# A minibinder for a Methanofollis MarR family regulator

The starting design was a 66-residue minibinder that lay against its target, a DNA-binding MarR family transcriptional regulator from Methanofollis, through an N-terminal strand and its first helix. Nothing was measured in a laboratory: all structures were predicted, and each effect was judged from the computed interface.

Target sequence: MHLSPETPPLGALVSVIHRTHDMIINERMRAFGLSSGQLFTLIHLAHQQGVTQETLARRFHVDKGTTARAVRRLEDTGHIIRTTDPDDRRAVRIFLTKKGEEIIPEIIRIDREWEKDVCAGLTDEEQRAVYTLLQTIARNSITITQENEDARHRNKTP

Starting binder sequence: MFEFEYDFDDDAELKAFAKHKAELMGGLTDEQLDEFIDLLRAEAKKNGGKLKVSESTLKAYYEEVK

The predicted pose of the binder on its target:
């Protein structure tokens, strides 16, 4: 695949950003025995613990398998635990361990440093605009994905 | 000092969070846990329902009810 000389397709720009973000974050997360796949799960747990795995999957708009792998990795490395709520057996809640809590400042720094580096050369106003525009594009993309899933399930149902 | 700002979807989440934090610090009896939960609810009320605390503040609340 070749990027267009002056105006590459929007999808190509998104793909480059995503792929290089993965490469950078994977390297930074290696010190914790983790990879880029756990970054946003940890950031979410930094401000909301006791959530279920289903809630995480829904909020990140990733399939259940992707969320399960991230949760499994964090559990296996001792950064989280999962606890069944004795007052609601349907609720398997996710919490940071002490080890998990101890790395959160570094996780937040890794995320913020990436943002700072890739936004170099943008004014504060431009950075706010990029954020707003990307939120809209991401919301539209999520909506299209959900509509396609709904249509596929209707067509598959006998 | 790093302050966490914790969000909760409902009171059950806050209670589960409180129990988890208490376990990390040594555990509490049911009565002590109820008091700890009340302290966290009051603290969250100061910040629009979001619990903004440091680990040292959480420990101080734990020691108060222990």
């Amino acid at each position: 695949m070749h990027l267009s000389p002056e105006t590459p397709p929007l999808g190509a720009l998104v793909s480059v950003i995503h792929r290089t973000h993965d490469m950078i974050i994977n390297e930074r997360m290696r010190a914790f025995g983790l990879s880029s796949g756990q970054l946003f799960t940890l950031i979410h747990l930094a401000h909301q613990q006791g959530v279920t795995q289903e809630t995480l999957a829904r909020r990140f708009h990733v399939d259940k398998g992707t969320t399960a792998r991230a949760v499994r990795r964090l559990e296996d490395t001792g950064h989280i635990i999962r606890t069944t709520d004795p007052d609601d057996r349907r609720a398997v809640r996710i919490f940071l361990t002490k080890k998990g809590e101890e790395i959160i400042p570094e996780i937040i720094r890794i995320d913020r440093e990436w943002e700072k580096d890739v936004c170099a050369g943008l004014t504060d106003e431009e950075q706010r605009a990029v954020y707003t525009l990307l939120q809209t594009i991401a919301r539209n993309s999520i909506t299209i994905t959900q509509e396609n899933e709904d249509a596929r399930h209707r067509n598959k149902t006998p | 000092m790093f302050e966490f700002e914790y969000d909760f979807d409902d009171d059950a989440e806050l209670k589960a969070f409180a129990k988890h934090k208490a376990e990390l610090m040594g555990g509490l009896t049911d009565e002590q846990l109820d008091e700890f939960i009340d302290l966290l609810r009051a603290e969250a009320k100061k910040n629009g329902g979001k619990l903004k605390v440091s680990e040292s503040t959480l420990k101080a609340y734990y020691e108060e009810v222990k």

The binder's Phe2 rested on target Pro105 and Ile108, and its Phe4 on target Ile104. Its Tyr6 lay against target His47, whose backbone hydrogen-bonded to that of binder Asp7. Binder Asp9 and Glu13 both hydrogen-bonded to target Gln48, and Asp9 formed a salt bridge with target Arg59. Along binder helix 1, Ala16 and His20 met target Phe95, Phe17 met target Gln49, and Lys21 paired with target Glu101.

## Helix 1 and the N-terminal segment

The first variant changed binder Phe17 to Tyr and Lys19 to Arg, and it was predicted to bind better. Tyr17 kept the contact with target Gln49. Where Lys19 had only grazed target Pro86, Arg19 lay against it and formed a salt bridge with target Asp87. Binder Tyr6 also gained a hydrogen bond to target Gln49, and binder Glu55 no longer sat near the like charge of target Glu101. Arginine's broad, charged end plausibly suited the acidic loop, though neither mutation was tested alone. This variant became the working design, the base for further mutations.

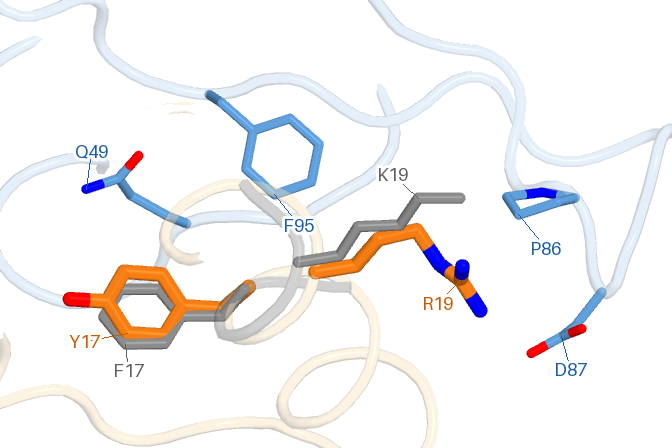
Phe17 to Tyr and Lys19 to Arg, with old side chains gray, new ones orange, and target Gln49, Pro86 and Asp87 blue. Dashes in these pictures mark polar contacts in a single prediction; the text follows the consensus of the predictions, so the two can differ.

Changing Phe2 to Tyr left computed binding about the same. The ring still touched target Ile104 and Pro105, although no longer Ile108, and the added hydroxyl apparently offered little to this nonpolar patch. The working design kept Phe2.

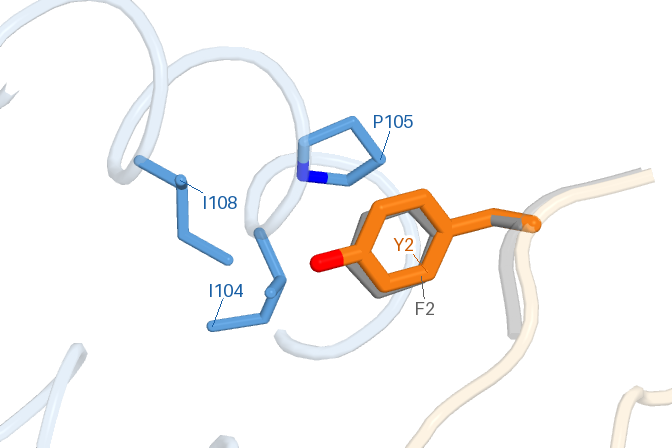
Phe2 to Tyr beside target Ile104, Pro105 and Ile108.

With Leu24 changed to Met, computed binding went up. Leucine had made no consistent contact, whereas methionine lay against target Lys98. Its longer, unbranched side chain may have reached the hydrocarbon part of the lysine more easily. Met24 was carried forward.

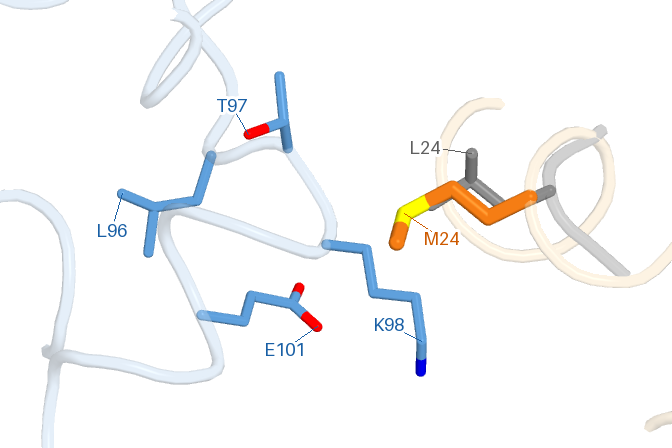
Leu24 to Met near target Thr97, Lys98 and Glu101.

A variant combining Phe2 to Tyr with Glu5 to Asn outperformed the working design in silico, and both mutations were kept. Tyr2 covered the same target residues as Phe2, and Asn5 preserved the backbone hydrogen bond to target His47, so the contacts did not explain the gain. Tyr2 had been neutral before, which pointed toward Asn5, but that comparison had been made without Met24.

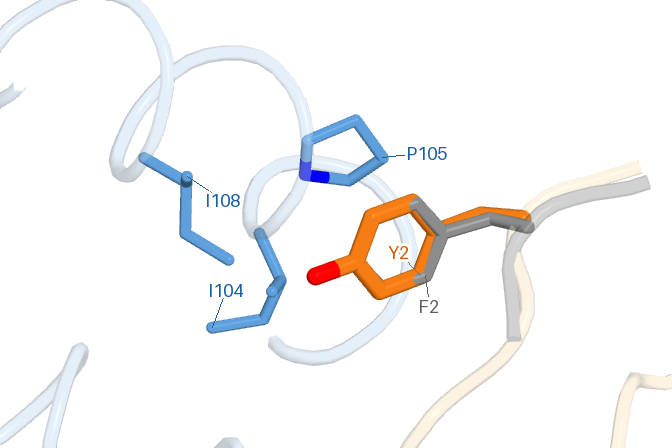
Phe2 to Tyr with target Ile104, Pro105 and Ile108.

## The strand and the middle of helix 1

When Phe4 to Val was paired with Glu13 to His, computed binding fell steeply, and the pair was dropped. Phe4 had touched target Ala46, Glu101 and Ile104; the shorter valine made no lasting contact. Binder Tyr2 also lost target Pro105 and Ile108, and binder Tyr6 lost target Ala46. His13 exchanged a hydrogen bond to target Gln48 for one to the backbone of target Gln49. Lost nonpolar contact was a likely cause, although either mutation could have contributed.

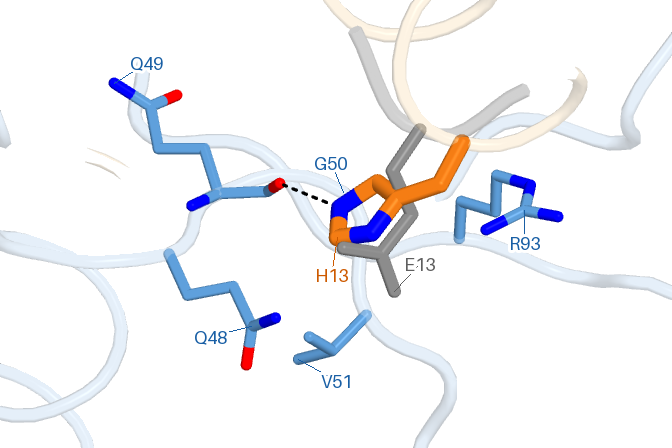
Glu13 to His beside target Gln48, Gln49 and Gly50.

The variant carrying Ala16 to Trp and Glu55 to Gln was predicted to bind far worse and was set aside. Ala16 had sat against target Phe95, while Glu55 had only brushed target Lys98. The variant could not be placed reliably on the target, so its contacts were unknown. A bulky indole may not have fitted where a methyl group had been.

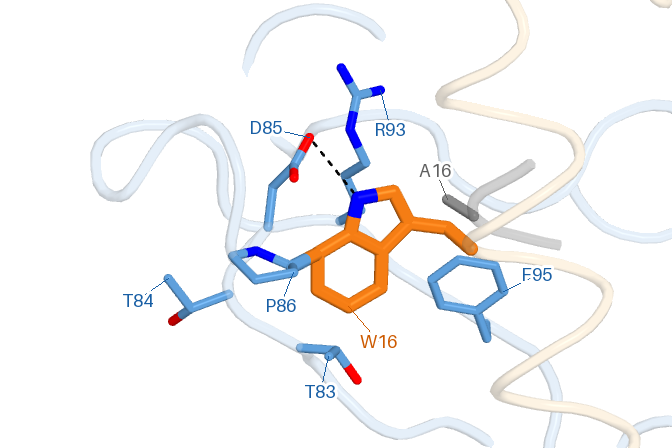
Ala16 to Trp near target Asp85, Arg93 and Phe95.

Ala12 to Gly together with Tyr17 to Arg underperformed by a wide margin in silico, and neither was retained. Ala12 had scarcely reached target Arg93, and Tyr17 had rested on target Gln49. No dependable complex emerged. Glycine could have loosened helix 1, and arginine may have been a poor substitute for the ring.

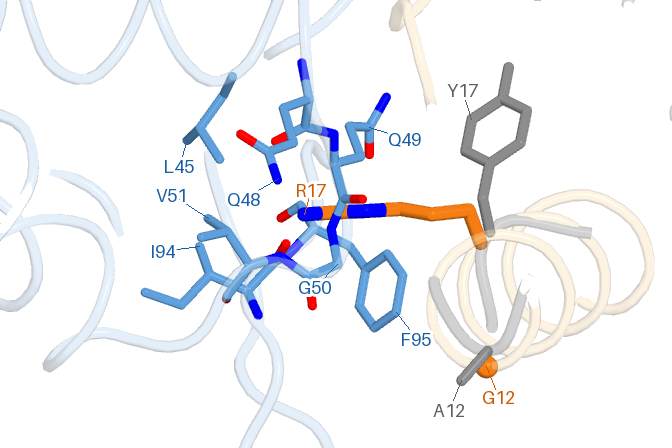
Tyr17 to Arg and Ala12 to Gly, overlaid on the earlier design's pose, near target Gln48, Gln49 and Phe95.

Mutating Asn5 to Leu and Glu13 to Phe sent computed binding sharply down. The binder's position became uncertain, and the variant was discarded. Asn5 had bonded to target His47 through the backbone, which leucine could in principle also do. Phenylalanine, however, could not reproduce the side-chain hydrogen bond from Glu13 to target Gln48, a possible reason for the loss.

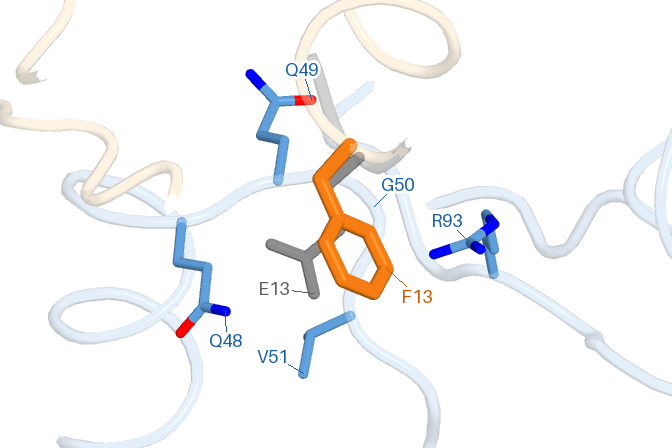
Glu13 to Phe, overlaid on the earlier design's pose, beside target Gln48, Gln49 and Gly50.

## Around target Gln48 and Phe95

With Phe8 to Tyr and Glu13 to Gln, the design was predicted to bind much worse, and neither mutation was adopted. Position 8 stayed marginal, skimming target Gln48 instead of Gln49. Gln13 bonded to the backbone of target Gln49 in place of the bond to Gln48. Binder Tyr6 lost its contacts with target Ala46, His47 and Gln49, suggesting that the disturbance had spread to the strand.

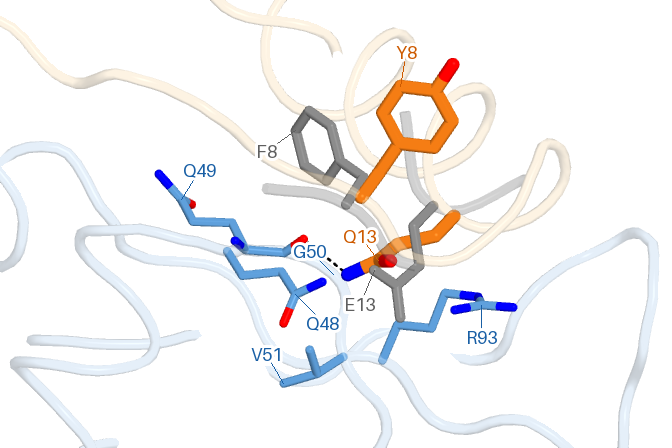
Glu13 to Gln and Phe8 to Tyr around target Gln48, Gln49 and Gly50.

Ala16 to Gln with Lys21 to Arg lowered computed binding greatly and was rejected. The original residues had supplied a contact with target Phe95 and a salt bridge with target Glu101, and no trustworthy arrangement replaced them. Because arginine preserved the charge, crowding at position 16 seemed the likelier cause.

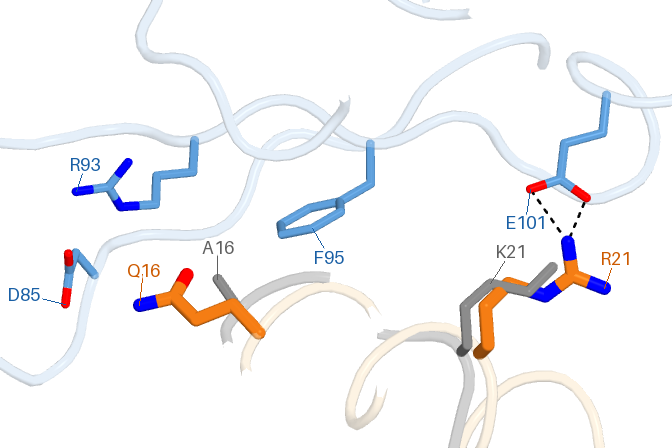
Ala16 to Gln and Lys21 to Arg with target Arg93, Phe95 and Glu101.

Glu13 to Gln, made alone, strongly underperformed in silico, so Glu13 stayed. The amide remained against target Gly50 and bonded to the backbone of target Gln49, but gave up target Gln48. Binder Glu55 also came close to the like-charged target Glu101. Losing the hold on Gln48 may have cost more than the new bond returned.

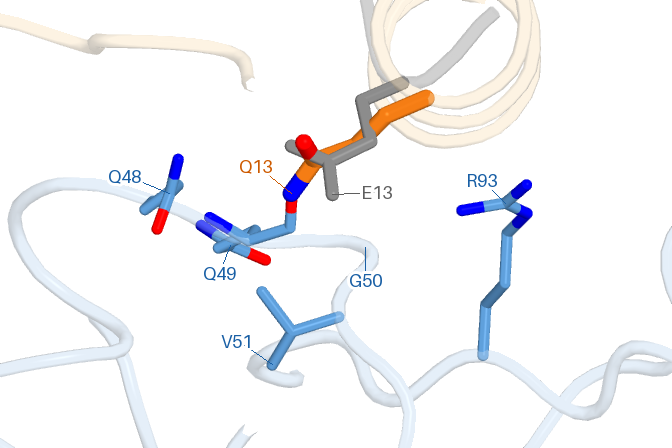
Glu13 to Gln beside target Gln48, Gln49 and Gly50.

A variant with Ala16 to Met and Arg19 to His was predicted to bind far worse and was not kept. It found no well-defined position on the target. Histidine, shorter and mostly neutral, was unlikely to replace the salt bridge from Arg19 to target Asp87, and methionine may have crowded target Phe95. Each enlargement of Ala16 had fared poorly, though always alongside another mutation.

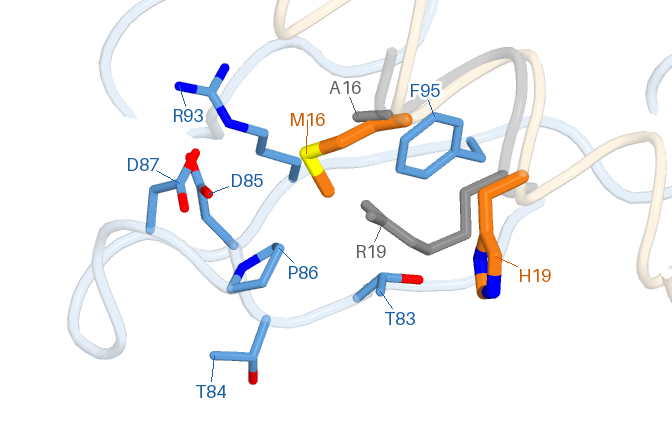
Ala16 to Met and Arg19 to His near target Pro86, Asp87 and Phe95.

When Glu13 to Gln was combined with Ala44 to Met, computed binding went up, and both entered the working design. Gln13 now hydrogen-bonded to target Gln48 as well as to the backbone of target Gln48 and Gln49, a pattern suited to an amide that both donates and accepts. Binder Asp7 gained a backbone hydrogen bond to target Gln48, as it had with Gln13 alone. Met44, in helix 2, was the only difference from that single mutant, yet like alanine it made no stable target contact. It may have acted through the binder's fold, adjusting how Gln13 met the loop.

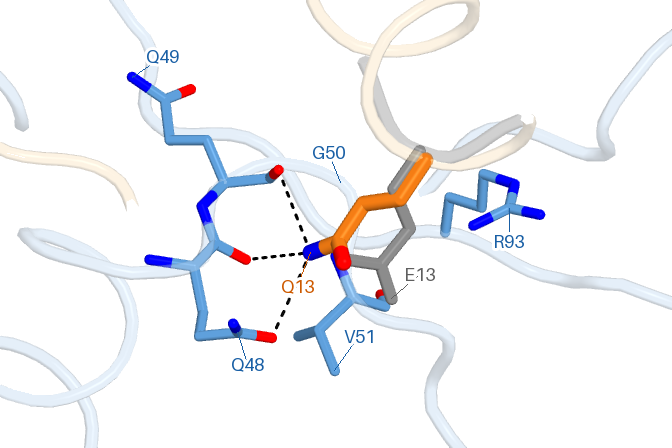
Glu13 to Gln with target Gln48, Gln49, Gly50 and Arg93.

## The flanks and the central loop

Changing Phe8 to Asn and Met24 to Lys brought a large drop in computed binding. The variant had no reliable placement and was abandoned. Lys24 would have put a positive charge beside target Lys98, where methionine had rested. Phe8 had only grazed target Gln48 and Gln49, but its ring might have supported the binder's own fold.

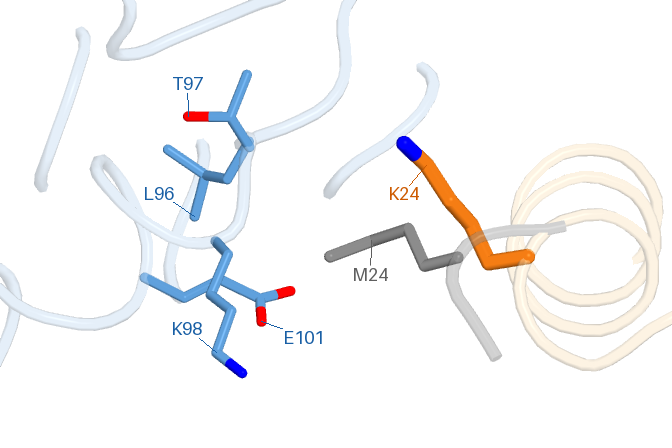
Met24 to Lys near target Lys98 and Glu101.

The Met1 to Glu variant was predicted to bind better and became the working design. Neither residue touched the target consistently, so direct contacts offered no explanation.

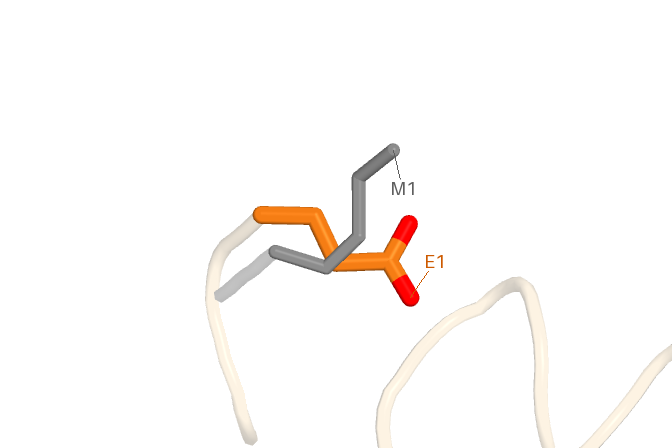
Met1 to Glu, with no target residue close enough to be drawn.

Phe4 to Val, on its own, underperformed heavily in silico, and Phe4 was retained. Valine lost the ring's contacts with target Ala46, Glu101 and Ile104. Binder Tyr2 lost target Ile108, binder Asn5 its backbone bond to target His47, and binder Tyr6 its contact with target Ala46. The isolated mutation suggested that the large ring seated the whole strand.

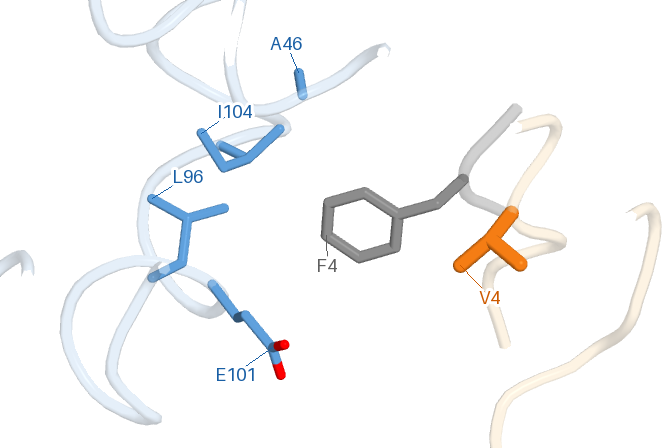
Phe4 to Val among target Ala46, Leu96, Glu101 and Ile104.

With Phe8 to Leu and Gln13 to Ser, computed binding went far down, and the working design stood. The modelled complex was too uncertain to read. Serine was probably too short to rebuild the hydrogen bonds from Gln13 to target Gln48 and Gln49, although removing the Phe8 ring may also have mattered.

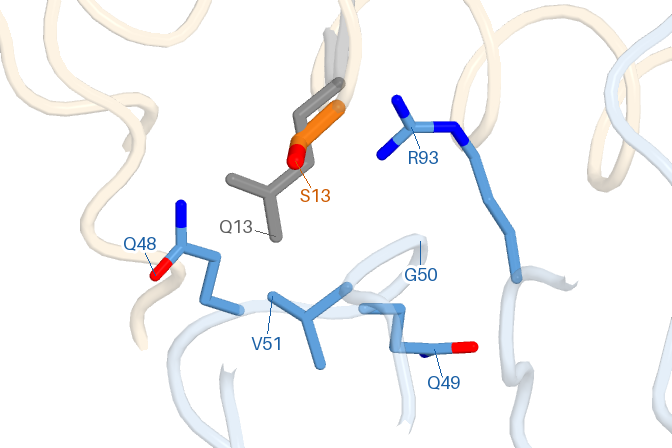
Gln13 to Ser beside target Gln48, Gln49 and Gly50.

Tyr2 to Lys with Gln13 to Arg gave a variant predicted to bind much worse, and it was not carried forward. No credible binding geometry was found. Lysine presumably suited target Ile104, Pro105 and Ile108 less well than a ring, and arginine may have been too long for the place Gln13 had held beside target Gln48.

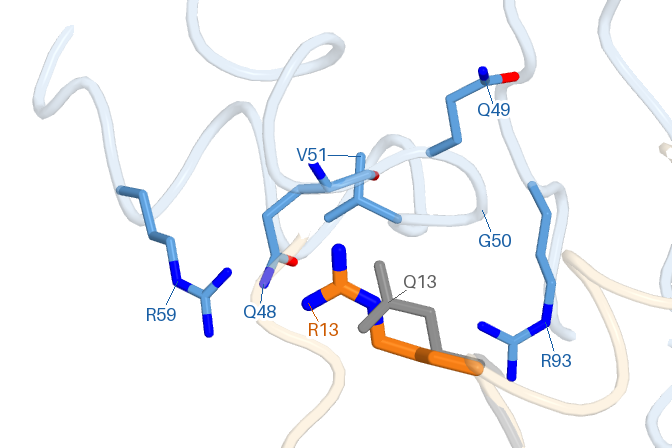
Gln13 to Arg, overlaid on the earlier design's pose, near target Gln48, Arg59 and Arg93.

## The assembled interface

The best design was the one completed by Met1 to Glu. It also carried Phe2 to Tyr, Glu5 to Asn, Glu13 to Gln, Phe17 to Tyr, Lys19 to Arg, Leu24 to Met and Ala44 to Met. It was predicted to bind far better than the starting design, with a confidently modelled interface.

Final binder sequence: EYEFNYDFDDDAQLKAYARHKAEMMGGLTDEQLDEFIDLLRAEMKKNGGKLKVSESTLKAYYEEVK

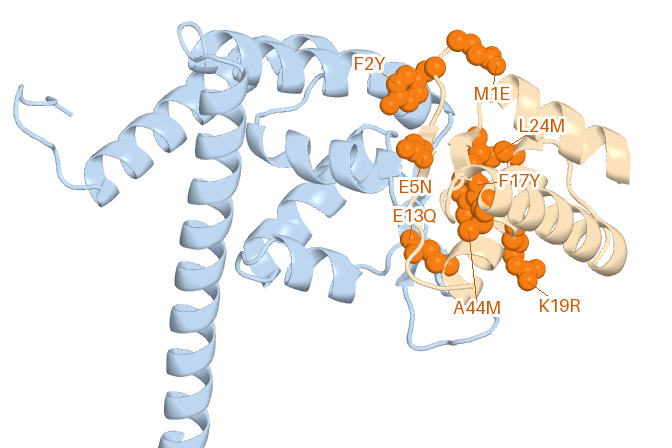
The final complex, with the target pale blue, the binder pale orange, and side chains that differ from the start as orange spheres.

The predictions favored a binder with aromatic residues along its N-terminal segment: Phe or Tyr at position 2 over target Ile104, Pro105 and Ile108, Tyr6 beside target His47, and above all Phe4 between target Ala46 and Ile104. At position 13 they favored a side chain that hydrogen-bonded to target Gln48, either glutamate or, better, glutamine accompanied by Met44. On helix 1, the preferred set was a small Ala16 against target Phe95, Tyr17 on target Gln49, Met24 on target Lys98, and Arg19 on target Pro86, although its salt bridge to target Asp87 was absent from the final model. Binder Tyr6, Asp7, Asp9 and His20 were never varied and Lys21 never alone, so their importance was inferred from contacts.

The predictions argued most directly against shrinking Phe4 to valine and against introducing Gln13 without Met44. Less certainly, because the evidence came from paired mutations, they disfavored enlarging Ala16, replacing Phe8, putting glycine at position 12, placing positive charges at positions 2, 17 or 24, and using His, Phe, Ser or Arg at position 13.